The target was Prp, a ribosomal processing cysteine protease from the Terrabacteria group, in a sequence that may cover only one domain. Its site combined a partly hydrophobic patch of helix and strand with two neighbouring loops, and the binder was a 116-residue nanobody.

Target sequence: MIKVKLTKNNNYYKRIIITGHANYDDFGKDIVCAAVSSTVITSVNSCLTIDNESISYEDKNGLDIKVLKDDEVTTKIINVMITNLYELEKAYPKNIKIKEENNE

Starting binder: EVQLVESGGGLVQAGGSLRLFCAASGFTVSDYDMAWLRQAPGKRREWVALIDYDGNTKYADSVKDRFTISRDNAKNTVSLQMNSLKPEDTAIYFCARVFLDAVTLWGQGTQVTVSS

In silico complex, binder last:
Amino acid sequence: MIKVKLTKNNNYYKRIIITGHANYDDFGKDIVCAAVSSTVITSVNSCLTIDNESISYEDKNGLDIKVLKDDEVTTKIINVMITNLYELEKAYPKNIKIKEENNE
Amino acid sequence: EVQLVESGGGLVQAGGSLRLFCAASGFTVSDYDMAWLRQAPGKRREWVALIDYDGNTKYADSVKDRFTISRDNAKNTVSLQMNSLKPEDTAIYFCARVFLDAVTLWGQGTQVTVSS
């Protein structure tokens, strides 16, 4: 199962943590893994291409994204990424689990 | 700079064994999913073996019980032990760093040739 942990503060997502594996199909054929990785890699690269200080990430033991700026462009890219992750959870509820936490 | 450098390829007789090594620099291999892929002439690149960051291993059906992926955290390397080699194992073998079935870093590859 891919586990997504979202941390929200003042209506802004501040941290996205992605761990585990979908176990939908064999390695290299897992369309659920590929869909998640494509979604998050594209979003991270988009943020960093526009402003290399907008986010930071660690890719050890999964992916840990910290949102460093609350500007309109960064917020829109991150919100679209999270919307797409929720659509994937809806399509593959046995393979993806999203949990939101509010730190206020 | 992050990179992967493969070694240990060469010519081997059918039925023989070979051990490939992948040296990583700029990151710790045990923090990532690591894989071996291969490409035979005229064919697409295919997945051979994977070791995830928790240490779980997976193998393609064509190499199961013949190949073993492992990592050496002290040397920061991933290896592929290849036993009972067949001519159809002839390929360029690539070490890769992986995130959810996406290759995020490729090695340059090492040639393995299995003669009859």

All structures and binding effects are computed estimates and would need to be confirmed by experiment. Numbering is sequential along each chain and follows no antibody scheme.

In the starting model, the binder's CDR3 placed F99 and L100 on the patch around target V36, V40 and I41. CDR1 and CDR2 reached the loops bearing target H21 and F27 on one side and D59 to G62 on the other. Each variant was compared with the current lead, initially the starting design.

The main finding for K58→R + F99→L was a large predicted weakening of the interaction. Binder K58 had rested on target F27, and binder F99 on target S37, V40, I41, G62 and L63. The variant could not be placed reliably, so its contacts were unknown, although leucine may have been too small to replace the ring.

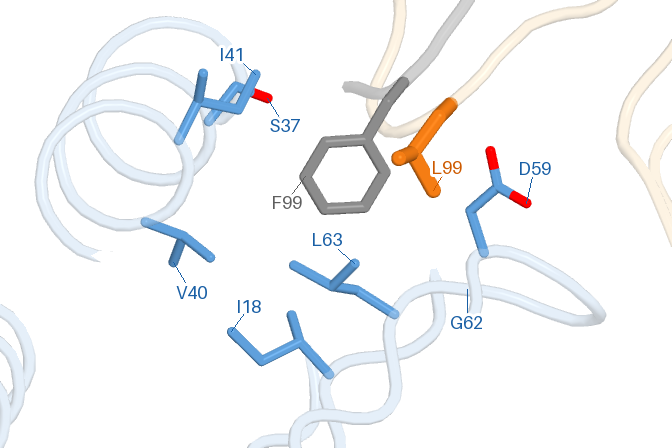
F99→L is shown near target V40, I41 and L63, with the old side chain gray, the new one orange and target residues blue. Only one of the repeated predictions is pictured each time, with dashes for its possible hydrogen bonds; the text goes by what most predictions agree on, which may be fewer bonds.

With L100→F + T104→L in place, the binder roughly matched the current lead in predicted binding. In CDR3, F100 reached target I18 and G20 but gave up target H21 and a backbone hydrogen bond to target S37, while L104 gained contact with target D59. Gains and losses may have cancelled, and the lead was unchanged.

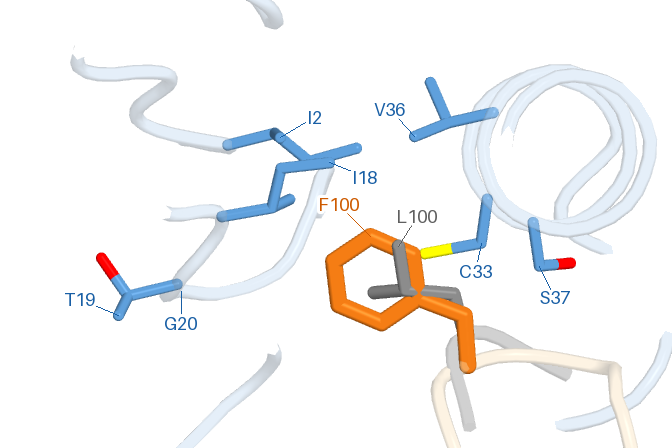
L100→F is shown with target I2, I18, G20 and V36.

L50→I + F99→N probably impaired binding severely, judging by the prediction. Binder L50, in CDR2, had lain against target F27. No dependable model emerged, but a small polar asparagine at 99 seemed poorly suited to the greasy surface of target V40, I41 and L63.

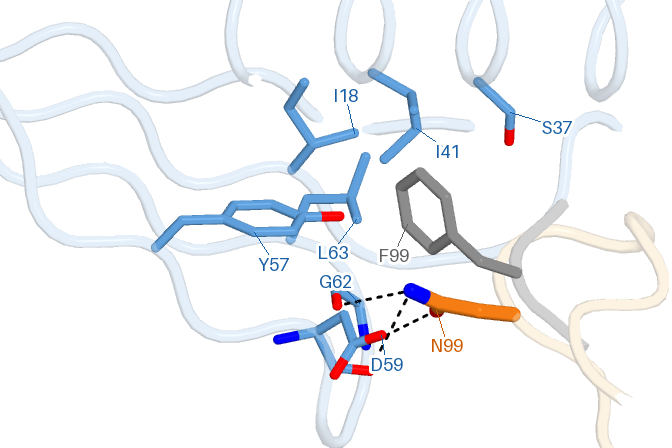
F99→N is shown with target I18, I41 and L63.

The notable point about D52→E + L100→G was that it left the predicted interaction about the same, and neither swap was kept. Binder E52 still touched target H21, whereas G100 lost target I2 and V36 and only grazed C33 and S37. The leucine thus appeared dispensable, though new salt bridges from binder D31 and D61 to target K60 and K29 may have compensated.

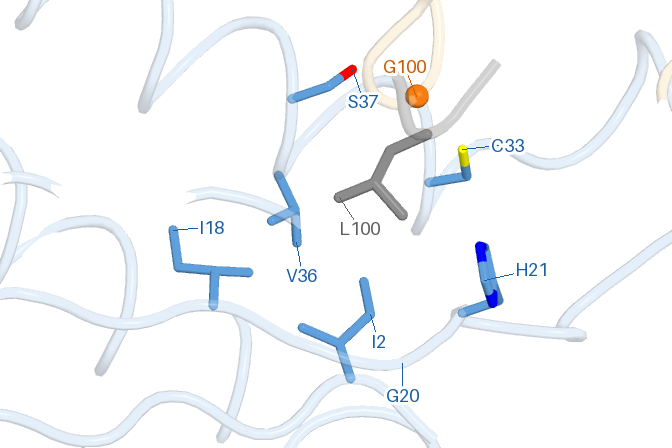
L100→G is shown with target I2, C33, V36 and S37.

With D52→H + K58→L in CDR2, the binder was predicted to fall far below the current lead. Binder H52 gained a hydrogen bond to target H21, and L58 stayed on target F27. Elsewhere, binder Y53 lost its bond to the target G20 backbone and binder F99 left target V40, but these shifts did not clearly explain so large a decline.

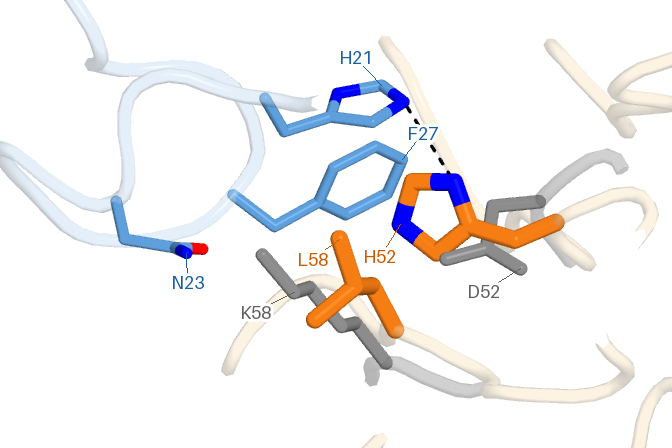
D52→H + K58→L is shown with target H21, N23 and F27.

Y53→G + A102→P was expected to impair binding greatly. Binder Y53 had hydrogen-bonded to the backbone of target G20 and N61, while A102 had only brushed target S37 and I41. The new arrangement was uncertain; glycine removed the bridging side chain, and proline may have distorted CDR3.

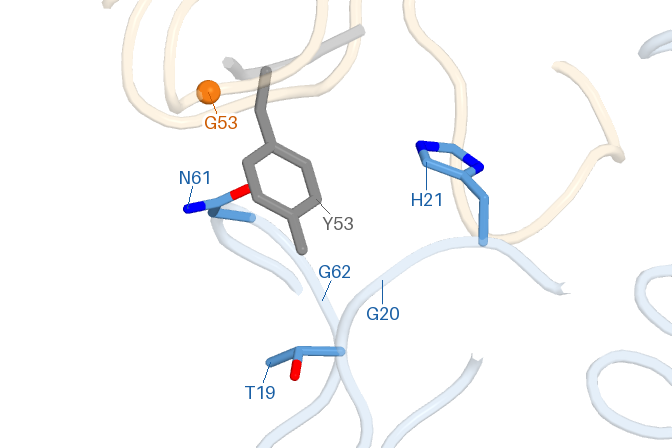
Y53→G is shown with target G20, H21 and N61.

The key result for D52→S + D101→Y was a stronger predicted interaction, and this variant became the current lead. Binder Y101 kept the aspartate's hydrogen bonds to the backbone of target G28, K29 and D30, added packing on target D30 and A34, and bonded through its own backbone to target S37. Binder S52 scarcely reached target H21. A larger, uncharged residue beside the acidic target D30 plausibly helped, although neither swap was tested alone.

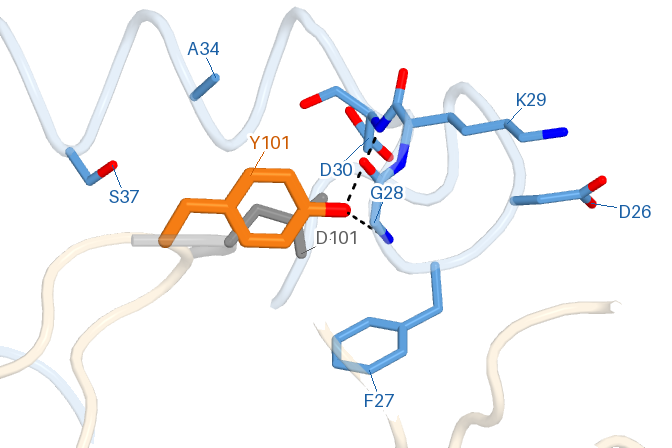
D101→Y is shown with target F27, G28, K29, D30 and A34.

With L50→K + Y53→D in place, the binder underperformed the current lead in the prediction. Binder K50 and D53 still touched target F27 and N61, respectively, but hydrogen bonds from binder D33 to target H21 and from binder K58 to target N23 disappeared. Placing charges where leucine and tyrosine had packed may have been costly.

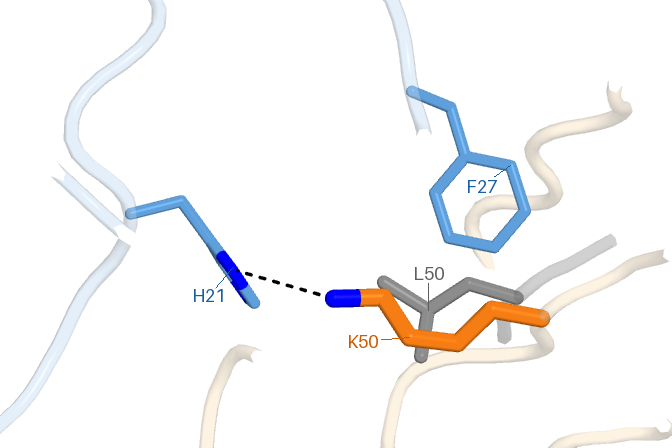
L50→K is shown with target H21 and F27.

Y53→Q + Y59→M probably impaired binding heavily, according to the calculation. Both swaps removed CDR2 rings, Y53 from target N61 and Y59 from the fringe of target F27. Without a trustworthy model, lost packing could not be separated from a change in loop shape.

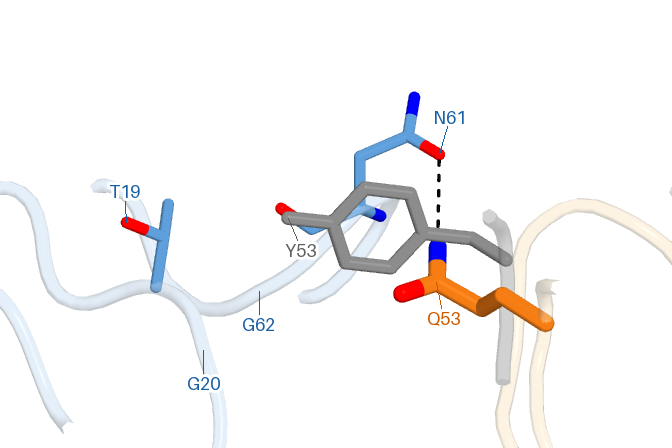
Y53→Q is shown with target G20, N61 and G62.

What stood out for Y53→F + F99→Q was a much weaker predicted interaction, with no well-defined complex. Binder position 53, beside target N61, lost only a hydroxyl. Position 99 received a polar amide where its ring had met target I18, V40, I41 and L63, which seemed the more disruptive change.

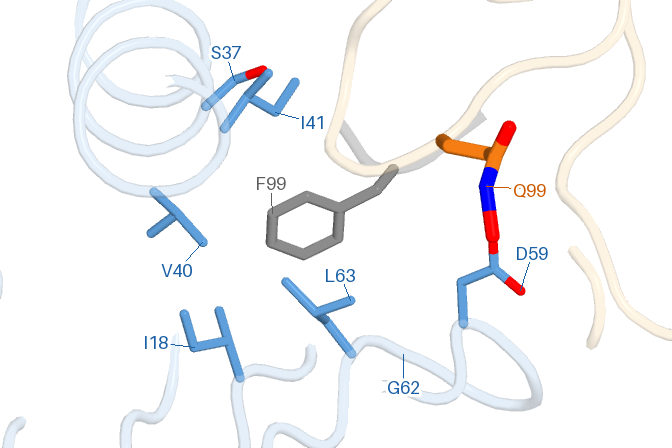
F99→Q is shown with target I18, V40, I41 and L63.

With Y32→R + L100→Y in place, the binder was computed to trail the current lead. R32, in CDR1, formed salt bridges with target E58 and D59, and binder Y100 added hydrogen bonds to the backbone of target T19 and G20. Only the contact between binder F99 and target G62 was lost, so the contacts did not account for the result. New polar bonds need not repay the cost of displacing water.

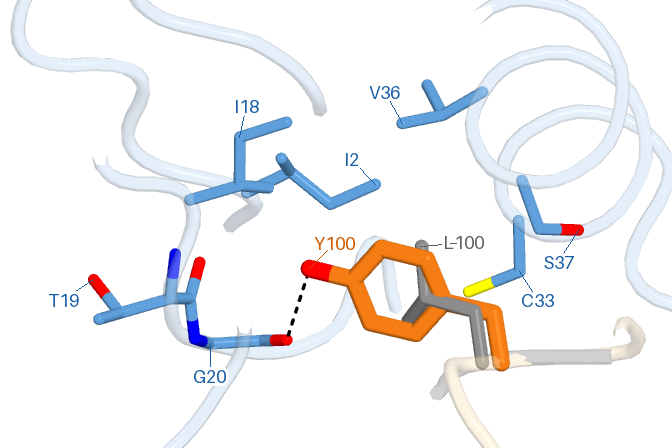
L100→Y is shown with target I18, T19, G20 and V36.

Y53→L + F99→M was predicted to impair binding sharply, and its position on the target remained unresolved. The binder's aromatic contacts with target N61 and with the patch around target I41 were replaced by non-aromatic side chains. Hydrophobicity alone was apparently insufficient at one or both positions.

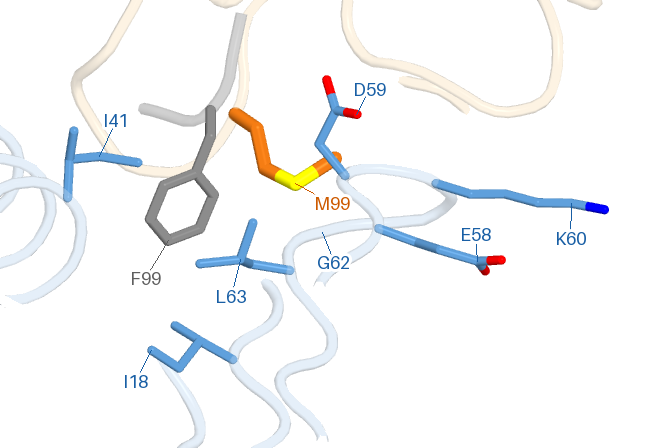
F99→M is shown with target I18, I41 and L63, the variant being laid onto the earlier design's pose.

The main finding for M34→I + K58→Y was a strengthened predicted interaction, and both swaps were carried forward. Binder Y58 lay against target H21 and F27, as the lysine had, but lacked its hydrogen bond to target N23. A ring may have suited these two aromatic neighbours better than a flexible, charged chain. Binder position 34 made no steady target contact before or after, so any contribution from it was presumably indirect.

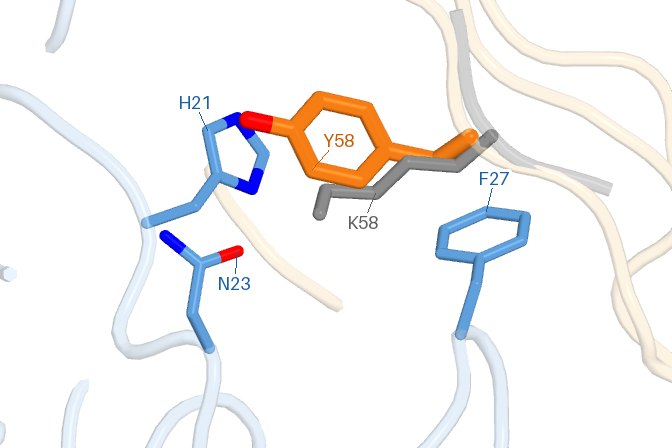
K58→Y is shown with target H21, N23 and F27.

With R97→Y + F99→Y in CDR3, the binder fell far short of the current lead in predicted binding and found no convincing placement. The first swap removed the charge that had paired with target D59, and the second added a hydroxyl to the ring on the target's hydrophobic patch. Either could have been responsible.

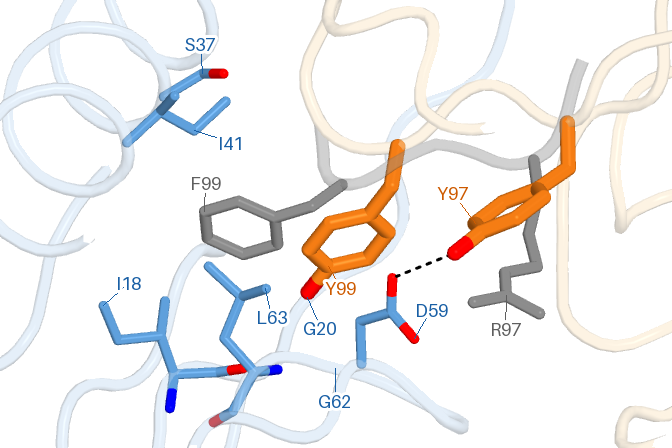
R97→Y + F99→Y is shown with target I18, I41, D59 and L63.

N56→G + T104→L probably improved binding, by the computed estimate, and gave a new current lead. Binder L104 kept contact with target D59 but lost the hydrogen bond that threonine had made in the lead. Binder position 56 had no steady contact either way, yet nearby Y53 regained its bond to the target G20 backbone and reached target G62. Glycine may have let CDR2 settle, since T104→L had brought no net gain in its earlier pairing.

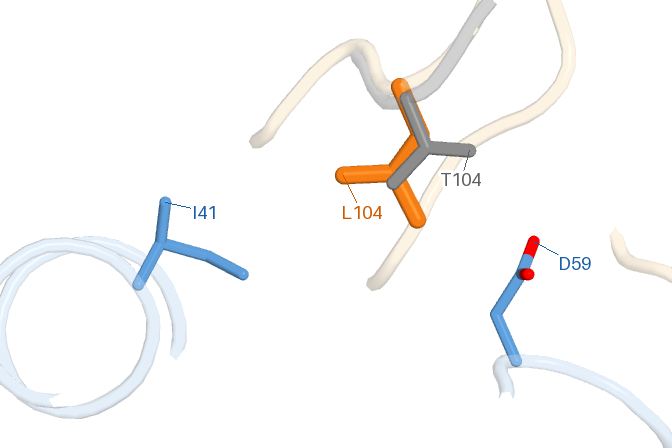
T104→L is shown with target I41 and D59.

The notable point about L50→K + Y58→N was that it weakened the predicted interaction. Both binder residues still touched target F27, and K50 hydrogen-bonded to target H21, but N58 no longer covered that histidine and binder D33 lost its bond to it. Both variants containing K50 had lost this bond, suggesting that lysine disturbed the arrangement around target H21.

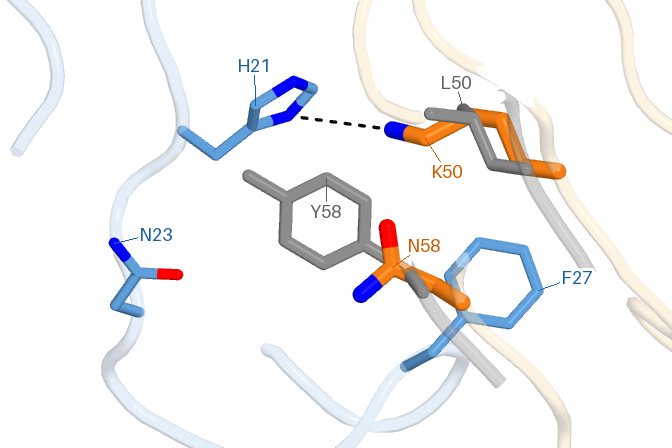
L50→K + Y58→N is shown with target H21, N23 and F27.

With Y53→T + Y101→T in place, the binder was predicted to underperform the current lead by a wide margin. Binder T101 stayed on target C33, A34 and S37 but lost all contact with the target loop from F27 to D30. Binder T53 hydrogen-bonded to target N61 but no longer reached G20 or G62. Threonine appeared too short to span these gaps.

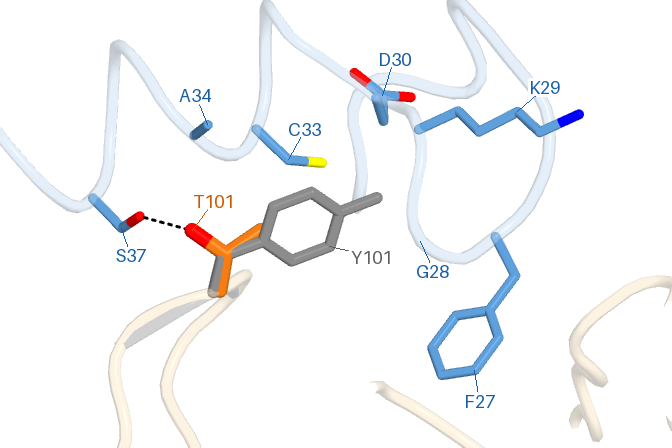
Y101→T is shown with target F27, G28, D30, A34 and S37.

L50→F + Y53→V was expected to impair binding substantially. Binder F50 added contact with target H21, while binder D33 and Y58 lost theirs, possibly through crowding. Binder V53 only skimmed target N61 and could not supply the tyrosine's hydrogen bond to target G20.

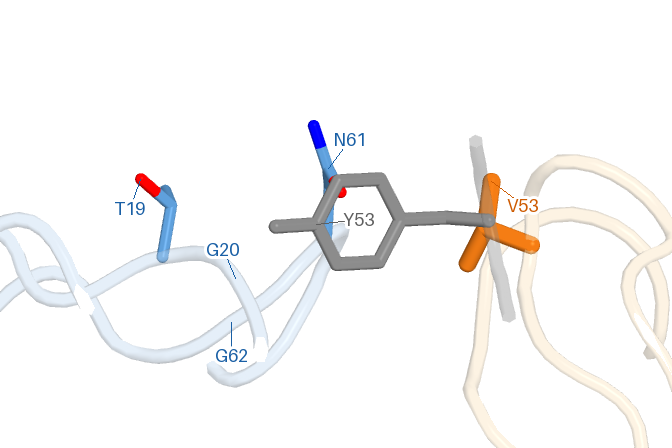
Y53→V is shown with target G20, N61 and G62.

The best design overall carried M34→I + D52→S + N56→G + K58→Y + D101→Y + T104→L. It was predicted to bind far better than the starting design, with a confidently modelled interface.

Final binder: EVQLVESGGGLVQAGGSLRLFCAASGFTVSDYDIAWLRQAPGKRREWVALISYDGGTYYADSVKDRFTISRDNAKNTVSLQMNSLKPEDTAIYFCARVFLYAVLLWGQGTQVTVSS

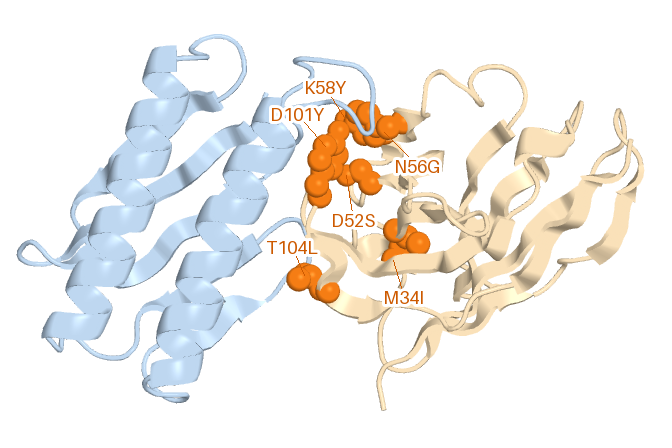
The whole final complex is shown with the target pale blue, the binder pale orange and the side chains that differ from the start as orange spheres.

Because the swaps came in pairs, the preferences at single positions remain inferences. The predictions favored phenylalanine at binder 99, against target I18, V40, I41 and L63, and tyrosine at binder 53, between target G20 and N61; every variant replacing either fared worse. They also favored tyrosine at binder 101, reaching the backbone of target G28 to D30, and an aromatic ring at binder 58 beside target H21 and F27. The best design retained leucine at binder 50 on target F27, along with binder D33 bonded to target H21 and binder R97 paired with target D59. Serine at binder 52, glycine at 56, isoleucine at 34 and leucine at 104 accompanied gains, while position 100 seemed comparatively tolerant. The predictions argued against polar or non-aromatic residues at binder 99, short side chains at 53, threonine at 101 and lysine at 50, and against assuming that extra hydrogen bonds or salt bridges would improve a design.